# Editing a minibinder against a nucleotidyltransferase family protein

The target is a nucleotidyltransferase family protein from Acidobacteriota.

Target sequence: MNEEKLTIDLLDGESAMQAIEKVGEMANSNQIKWALCGGIAMVIYGSPRLTKDVDIIASAKLPLPSSEIIGHLKQGGDHFKVETSRQTVSMDWILRNDEAKKFYQEALKDSVIFKGIPILTPEWLVILKYIAGRFKDQEDSVFLLSQKNLVSRQKIKELFIRVAGQDAWGAIKFGLQRWYDLADGETKKMIPI

Starting binder sequence: DEVLKLFLELLENGELINAKFFDDGDDDIEVEVIFRKGDKVYVFFFDSDGSINLWVYDVEEVD

The predicted pose of the binder on its target:
Amino acid sequence: MNEEKLTIDLLDGESAMQAIEKVGEMANSNQIKWALCGGIAMVIYGSPRLTKDVDIIASAKLPLPSSEIIGHLKQGGDHFKVETSRQTVSMDWILRNDEAKKFYQEALKDSVIFKGIPILTPEWLVILKYIAGRFKDQEDSVFLLSQKNLVSRQKIKELFIRVAGQDAWGAIKFGLQRWYDLADGETKKMIPI
Amino acid sequence: DEVLKLFLELLENGELINAKFFDDGDDDIEVEVIFRKGDKVYVFFFDSDGSINLWVYDVEEVD
């Protein structure tokens, strides 16, 4: 009997998929738009990084009984757990009510289907990770950018400008260029004074 | 030492374009600071381990 691992089989790929299917059915039944993000999305795009949670961004709160909600997320949304046939899966259902809201709304609109499941595009993952400014977001983004034919840098520019305008792009484009250089294996020399 | 000296000079004589925190909630804080001076752009990255890294671009080379 062959044991098979899916690209997302870190915590137990079957359990992750069961949990995603359960919350996805509820979201779809309530006309809530949603997409995979975070560590699970990184695994789907080929990252070897370990993940313990399933992260989902969404347009609205999932209508769970209050007894099932374990916690609330800082920027909006809920943390809960989903029972599956093999294990309990931790879920973050993310609603952004802060200044990044417009970026998350546009990322949801542009989400794509991977094996029946909505997931953020790699370009939107890079953009959102740059905006979020978490330590591991740089490593994740550099990984995505380093994959052949996965991320369009021109698309990142177009999407950022669409949401935030030319002046905002002008402010951050050199920071993104640093990530591009890291992904390409290029390090600019320190300049002696 | 040379990178830090340049940073201090640009803080005085450069145009600040952007500054951004990278924070993971565990007291690991990194900072990206971007200056322009003339036809050059200087991107400093202050790593949480205390190291300072520098990227230098021509203004026209990044669209």
């Amino acid at each position: 009997m062959n044991e098979e691992k899916l690209t997302i089989d870190l915590l137990d790929g079957e359990s992750a998929m069961q949990a995603i299917e359960k919350v996805g059915e509820m979201a779809n039944s309530n006309q809530i738009k949603w997409a995979l993000c975070g560590g699970i999305a990184m695994v789907i795009y080929g990252s070897p990084r370990l993940t313990k949670d399933v992260d989902i961004i969404a347009s609205a709160k999932l209508p769970l009984p209050s007894s099932e909600i374990i916690g609330h997320l800082k920027q909006g949304g809920d943390h809960f757990k989903v029972e599956t046939s093999r294990q309990t899966v931790s879920m973050d259902w993310i609603l952004r009510n802060d200044e990044a809201k417009k970026f998350y709304q546009e990322a949801l609109k542009d989400s794509v289907i991977f094996k029946g499941i909505p997931i953020l595009t790699p370009e939107w993952l890079v953009i959102l990770k740059y905006i979020a400014g978490r330590f591991k977001d740089q490593e994740d983004s550099v990984f995505l950018l380093s994959q052949k034919n996965l991320v369009s840098r021109q698309k990142i520019k177009e999407l950022f400008i669409r949401v935030a305008g030319q002046d905002a792009w002008g402010a951050i484009k050199f920071g993104l260029q640093r990530w591009y250089d890291l992904a390409d294996g290029e390090t600019k020399k320190m300049i002696p004074i | 030492d040379e990178v830090l000296k340049l940073f201090l000079e640009l803080l005085e004589n450069g145009e600040l374009i952007n500054a951004k925190f990278f924070d993971d909630g565990d007291d690991d804080i990194e900072v990206e600071v971007i200056f322009r001076k003339g036809d050059k752009v200087y991107v400093f990255f202050f790593d949480s381990d205390g190291s300072i890294n520098l990227w230098v671009y021509d203004v026209e080379e990044v669209d």

Every structure and outcome here is a model's prediction, untested by experiment.

## Strands and loops facing the target

The first variant changes K to Y at position 5, I to F at 34 and W to E at 55. The binder's K5 has no lasting contact, I34 rests on target F174, and W55 lies against target R178, L182 and K188. True or false: these edits strengthen binding?

False; predicted binding is far weaker. The binder cannot be placed reliably, so there are no new contacts to inspect. Losing the broad tryptophan ring is one plausible cause, and crowding at position 34 is another.

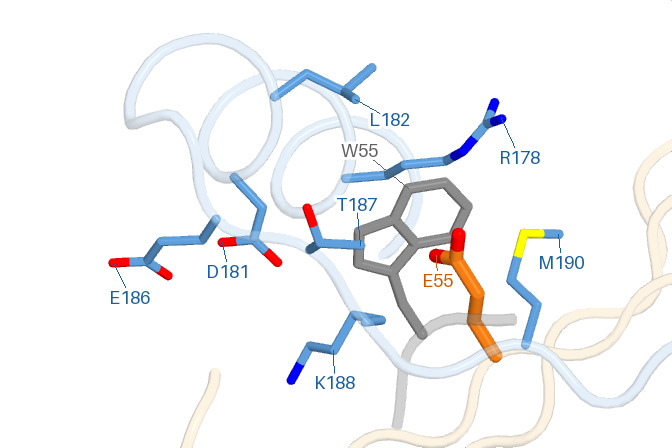
W to E at position 55 near target R178, L182 and K188, with the old side chain gray, the new one orange and target residues blue. Dashes in these pictures mark polar contacts in a single prediction; some don't hold up in repeat predictions, and the text doesn't count them.

If we introduce F to L at position 22, E to D at 61 and V to I at 62, should we expect improvement? F22 sits against target G133 and W179, E61 grazes K188, and V62 meets K173, F174 and Q177.

No, expect a decline. I62 keeps the valine's contacts and D61 has no steady partner, while L22 trades target W179 for R134. The binder's K20 also loses its hydrogen bond to the target's I131 backbone. Leucine may lack the reach of the aromatic ring.

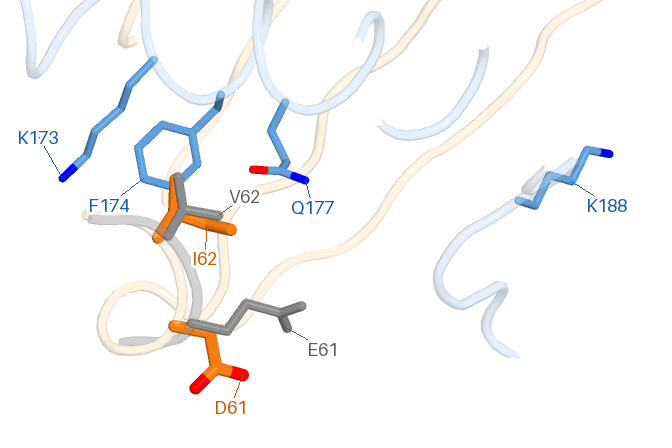
V to I at position 62 and E to D at 61, with target K173, F174, Q177 and K188.

Next come D to E at position 24, E to A at 30 and E to Q at 61. D24 brushes target F135, E30 leans on it, and E61 grazes target K188. Is this variant stronger or weaker than the baseline, still the starting design?

Neither; it is predicted to be about on par. Both E24 and A30 contact F135, and Q61 finds no regular partner. Reaching F135 from position 30 apparently does not require a long side chain.

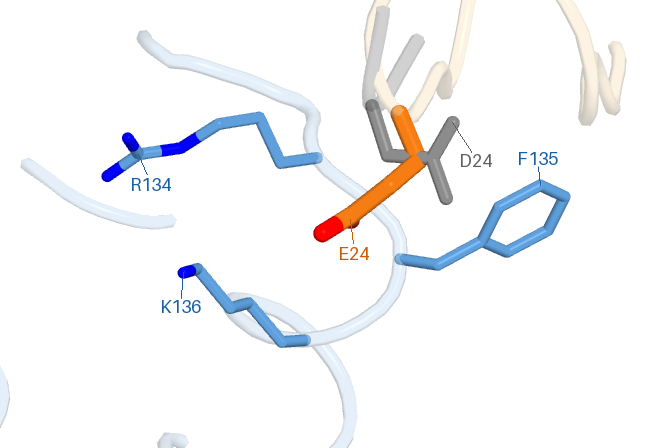
D to E at position 24, beside target R134, F135 and K136.

True or false: changing F to L at position 21 and D to S at 23 strengthens binding? F21 only skims target G133, while D23 makes a backbone-to-backbone hydrogen bond with it.

True, predicted binding improves, and both edits enter the baseline. The edited positions keep their contacts, but their neighbors gain some: F22 reaches target F135 and Q138, and D24 hydrogen-bonds to the F135 backbone. Smaller side chains may let this strand settle closer, though neither edit can take the credit alone.

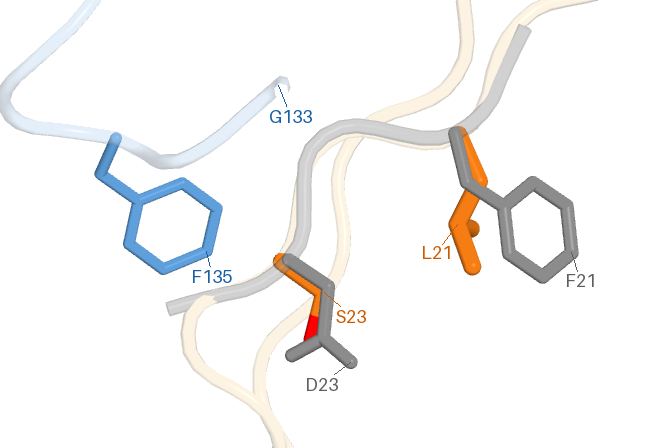
D to S at position 23 and F to L at 21, with target G133 and F135.

## The fourth strand and the chain ends

Should we expect a better binder from D to E at position 28 and V to E at 56? In the new baseline, D28 lies against target F135, and V56 lightly touches K189 and M190 in the target's tail.

No, expect no meaningful change. E28 stays on F135, and E56 only grazes K189. Opposite charges now sit near each other without forming a salt bridge, which may be why little comes of it. Neither edit is kept.

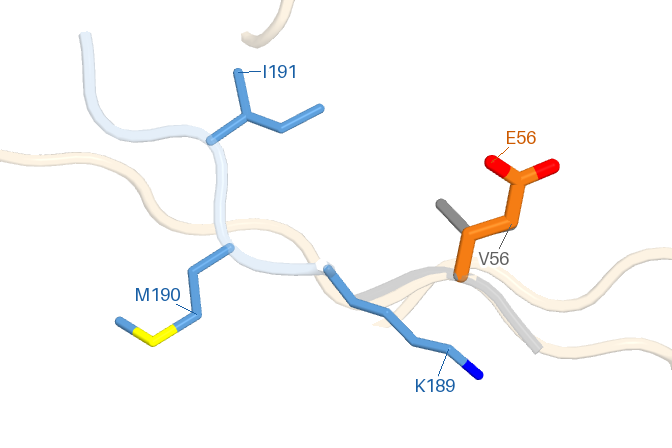
V to E at position 56, near target K189, M190 and I191.

Now L to A at position 54 accompanies V to E at 56. Both old residues make only glancing contact with target K189 and M190, as L54 does with K188. Is this variant stronger or weaker than the baseline?

Stronger, by prediction, and both edits carry forward. A54 forms a backbone-to-backbone hydrogen bond with target I191, E56 forms one with K189, and both rest against I191. The target's tail thus pairs with the binder's fourth strand as if extending the sheet. Since E56 brings no gain in the previous variant, a reasonable inference is that trimming the leucine makes room, although A54 is never tried alone.

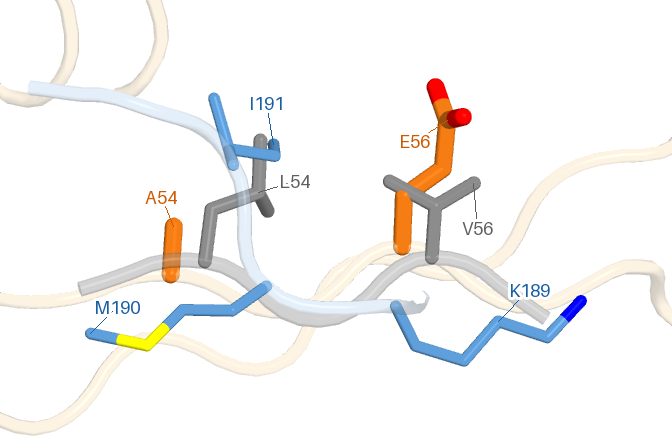
L to A at position 54 and V to E at 56, alongside target K189, M190 and I191.

Take L to E at position 21 and V to T at 62. L21 skims target G133, while V62 nestles against target K173, F174 and Q177, with a backbone hydrogen bond to K173. True or false: binding gets stronger?

False; it is predicted to weaken. E21 still skims G133, but T62 retains only F174, and neighboring D63 loses its backbone hydrogen bond to target W169. Both valine and isoleucine hold the full set of contacts, so threonine's polar hydroxyl may suit this spot poorly.

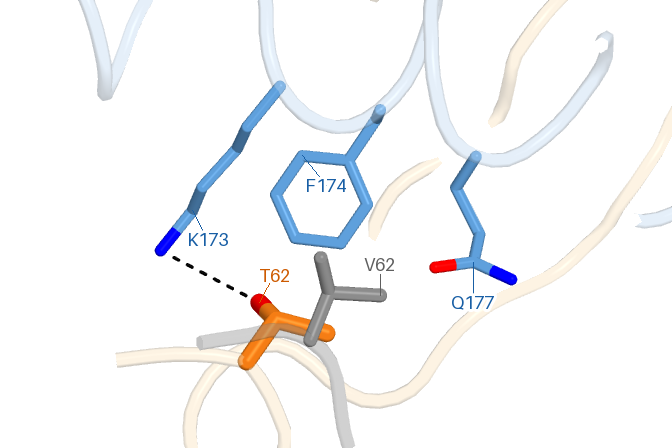
V to T at position 62, with target K173, F174 and Q177.

## The middle strands and the helix

If we change I to W at position 29 and E to D at 60, should the binder improve? Neither old residue has a steady contact with the target.

No, a decline is expected. W29 merely brushes target F135, and D60 remains unengaged. Other contacts shift: E30 gains a salt bridge to target R178, while V43 loses R178 and F45 loses target Q138. The bulky ring may disturb the sheet's fit, but the contacts offer no clear explanation.

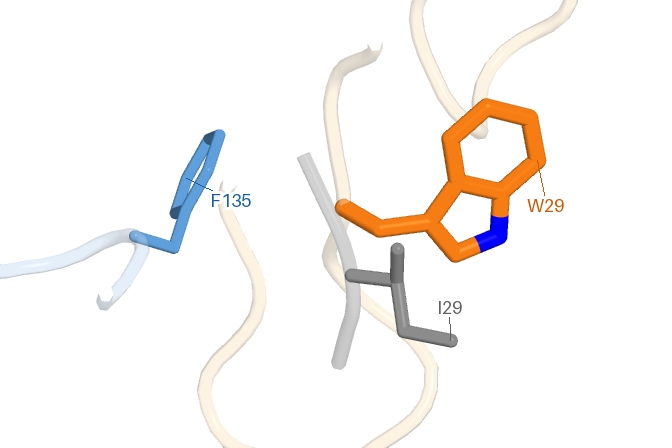
I to W at position 29, near target F135.

Is a variant with V to P at position 3 and F to I at 45 stronger or weaker than the baseline? V3, in the binder's helix, grazes target I191 and P192, and F45 lies against target Q138 and R178.

Neither; the prediction is about level, and the baseline stays. P3 settles on target I193. I45 keeps R178 but gives up Q138, while the binder's E30 gains a hydrogen bond to Q138 and a salt bridge to R178. Contacts that V43 and Y57 lose with R178 may offset these gains.

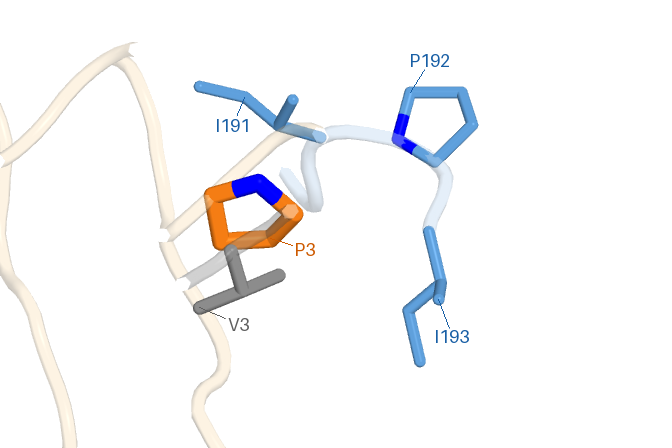
V to P at position 3, with target I191, P192 and I193.

V to P at position 3 returns, now with D to E at 28 and E to Y at 30. V3 skims the target's tail, and D28 and E30 both lean on target F135. True or false: this combination strengthens binding?

False; modelled binding gets weaker. P3 again meets target I193 and Y30 rests on F135, but E28 lets go of F135, and W55 loses target D181 and L182. Tyrosine and a longer residue at 28 may compete for room around F135.

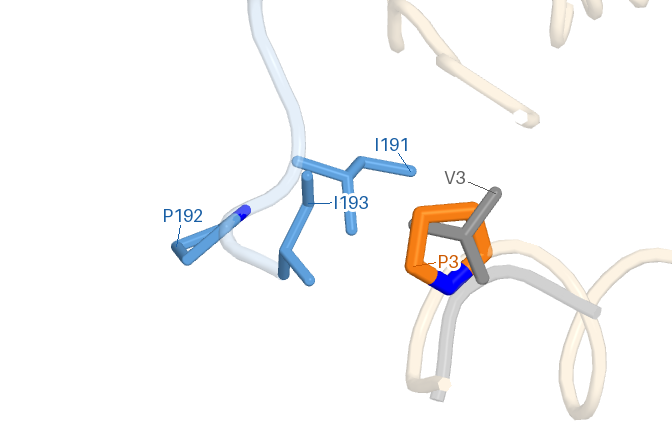
V to P at position 3, beside the target's tail residues I191, P192 and I193.

Should we expect improvement from combining V to P at position 3, E to Y at 30 and F to I at 45? In the baseline, V3 grazes the target's tail, E30 touches target F135, and F45 touches target Q138 and R178.

Yes, improvement is expected, and all three edits join the baseline. P3 meets target I193, I45 holds R178, and Y30 lies against F135 and Q138 while hydrogen-bonding to Q138. Only Y30 separates this variant from the neutral one carrying P3 and I45, so tyrosine helps in this setting. Given the decline when it accompanies F45 and E28, it may need the smaller isoleucine nearby to reach Q138.

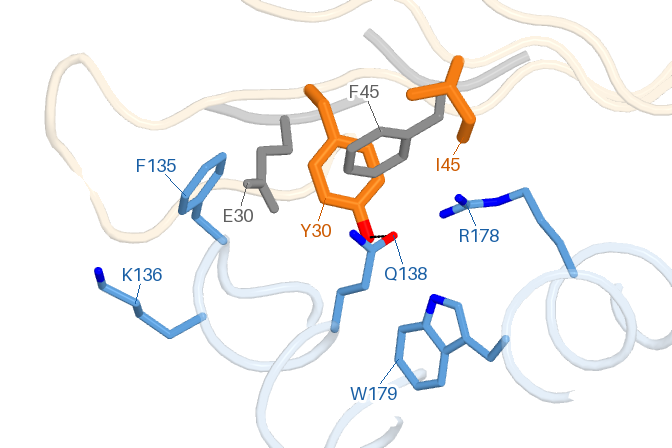
E to Y at position 30 and F to I at 45, with target F135, Q138 and R178.

Consider D to S at position 1, L to K at 8 and N to Q at 53. D1 brushes target I193, L8 has no regular partner, and N53 grazes target M190 and I193. Is this variant stronger or weaker than the baseline?

Neither; computed binding is much the same, and the edits are dropped. Q53 makes fuller contact with M190, while S1 and K8 behave like the residues they replace. These positions seem peripheral to the interface.

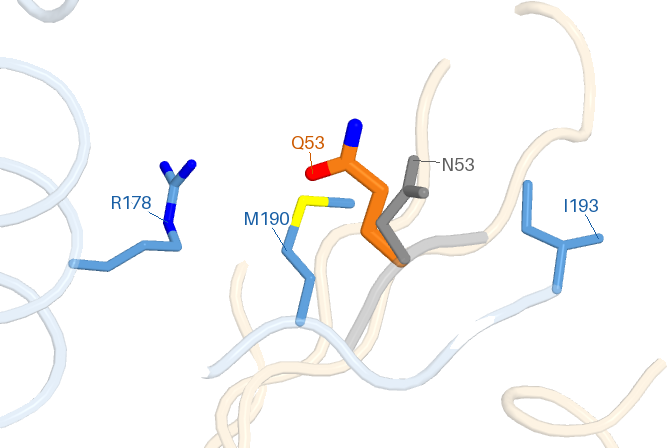
N to Q at position 53, near target R178, M190 and I193.

## Along the target helix bearing F174 and R178

True or false: changing I to F at position 45 and E to N at 61 strengthens binding? I45 rests on target R178, and in this baseline E61 forms a salt bridge with target K189.

False; predicted binding drops sharply. F45 touches target F135 and R178, but Y30 loses its hydrogen bond to target Q138, and N61 gives up the salt bridge. This fits the idea that F45 obstructs Y30, although the lost charge pair could matter as much.

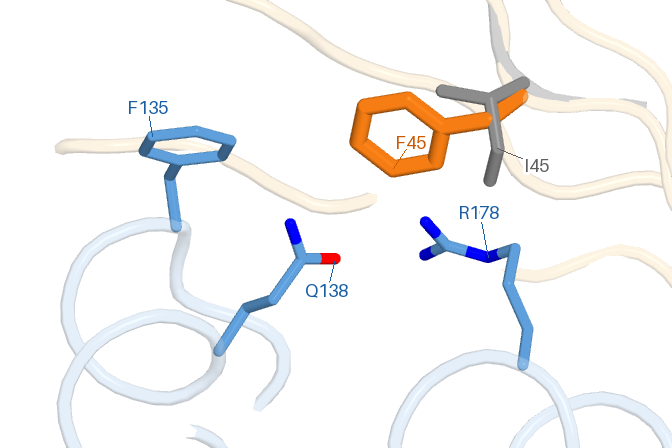
I to F at position 45, among target F135, Q138 and R178.

If we introduce N to L at position 18 and W to E at 55, should the binder improve? N18 skims target A171 and I172, while W55 spans target R178, K189 and M190.

No, expect a steep decline. L18 settles against I172. E55 touches target R178 and K188, but sits close to the like charge of target D181, and the backbone bonds from A54 and E56 to the tail disappear. The tryptophan probably supports that pairing with a broad surface that glutamate cannot supply.

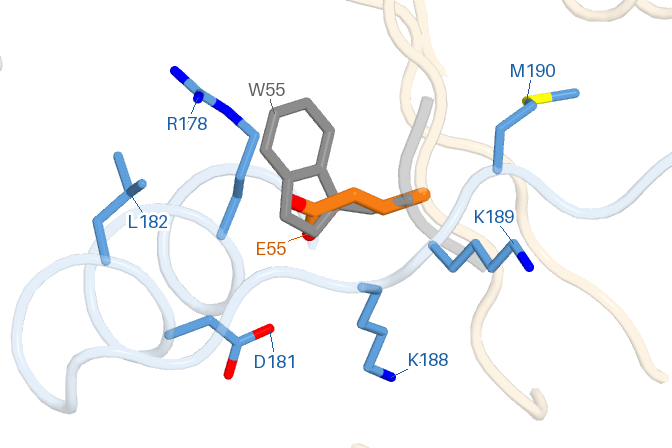
W to E at position 55, with target R178, D181, K188, K189 and M190.

Is a variant with E to W at position 32 and V to M at 41 stronger or weaker than the baseline? E32 lies against target Y130 and hydrogen-bonds to it, and V41 touches target F174.

Much weaker, according to the prediction. M41 keeps F174, while W32 leaves Y130 for target G175, R178 and W179. The binder's F22 loses W179, and D24 loses target R134. The large ring likely sacrifices a useful hydrogen bond and displaces the first strand, though the methionine may contribute too.

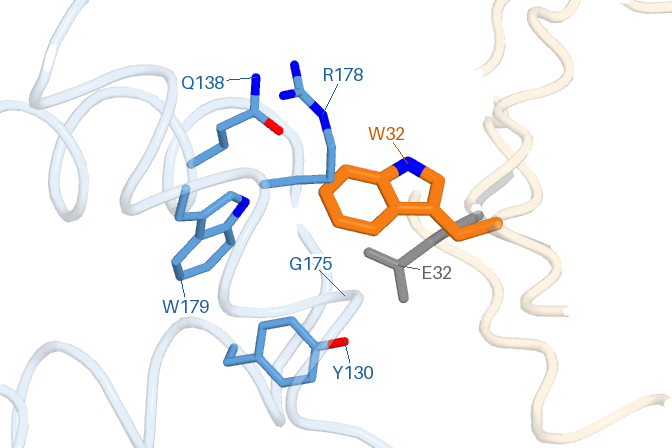
E to W at position 32, with target Y130, G175, R178 and W179.

Here I to Q at position 34 accompanies W to E at 55. I34 sits on target F174, and W55 covers target R178, K189 and M190. True or false: the pair strengthens binding?

False; binding is predicted to be far weaker, and no dependable arrangement of the complex emerges. Both edits put polar groups where hydrophobic side chains meet the target. Every variant containing E55 fares much worse, which casts suspicion on it without isolating it.

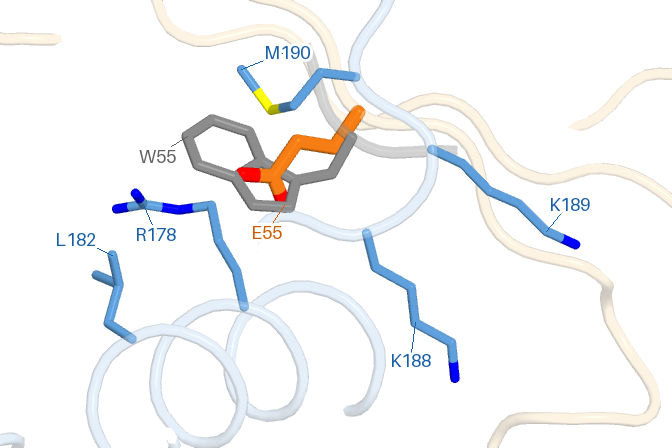
W to E at position 55, near target R178, L182, K189 and M190.

## The whole interface

The best design carries V to P at position 3, F to L at 21, D to S at 23, E to Y at 30, F to I at 45, L to A at 54 and V to E at 56. It is predicted to bind far better than the start, with a confidently modelled interface.

Final binder sequence: DEPLKLFLELLENGELINAKLFSDGDDDIYVEVIFRKGDKVYVFIFDSDGSINAWEYDVEEVD

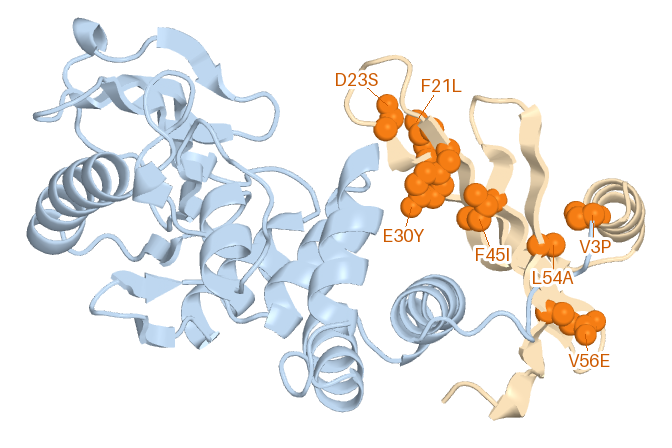
The final complex, with the target pale blue, the binder pale orange and side chains that differ from the start as orange spheres.

Along the target's helix, the predictions favor hydrophobic binder residues: I34, V41, V43, Y57 and V62 around target F174, and a broad W55 between target R178 and the tail. That tail pairs through its backbone with binder positions 54 and 56, where a small alanine together with glutamate does well. An acidic residue at 61 complements target K189.

Around target Y130 to Q138, they favor an aromatic F22, a small S23 whose backbone bonds to target G133, and hydrogen bonds from K20 and E32 to Y130. Tyrosine at 30 suits target F135 and Q138 when paired with isoleucine at 45.

The predictions argue against a negative charge at 55, polar replacements at 34 or 62, tryptophan at 29 or 32, and phenylalanine at 45 beside Y30. Each of those warnings comes from edits made in combination, so they are best read as guidance on how side chains fit together on this surface.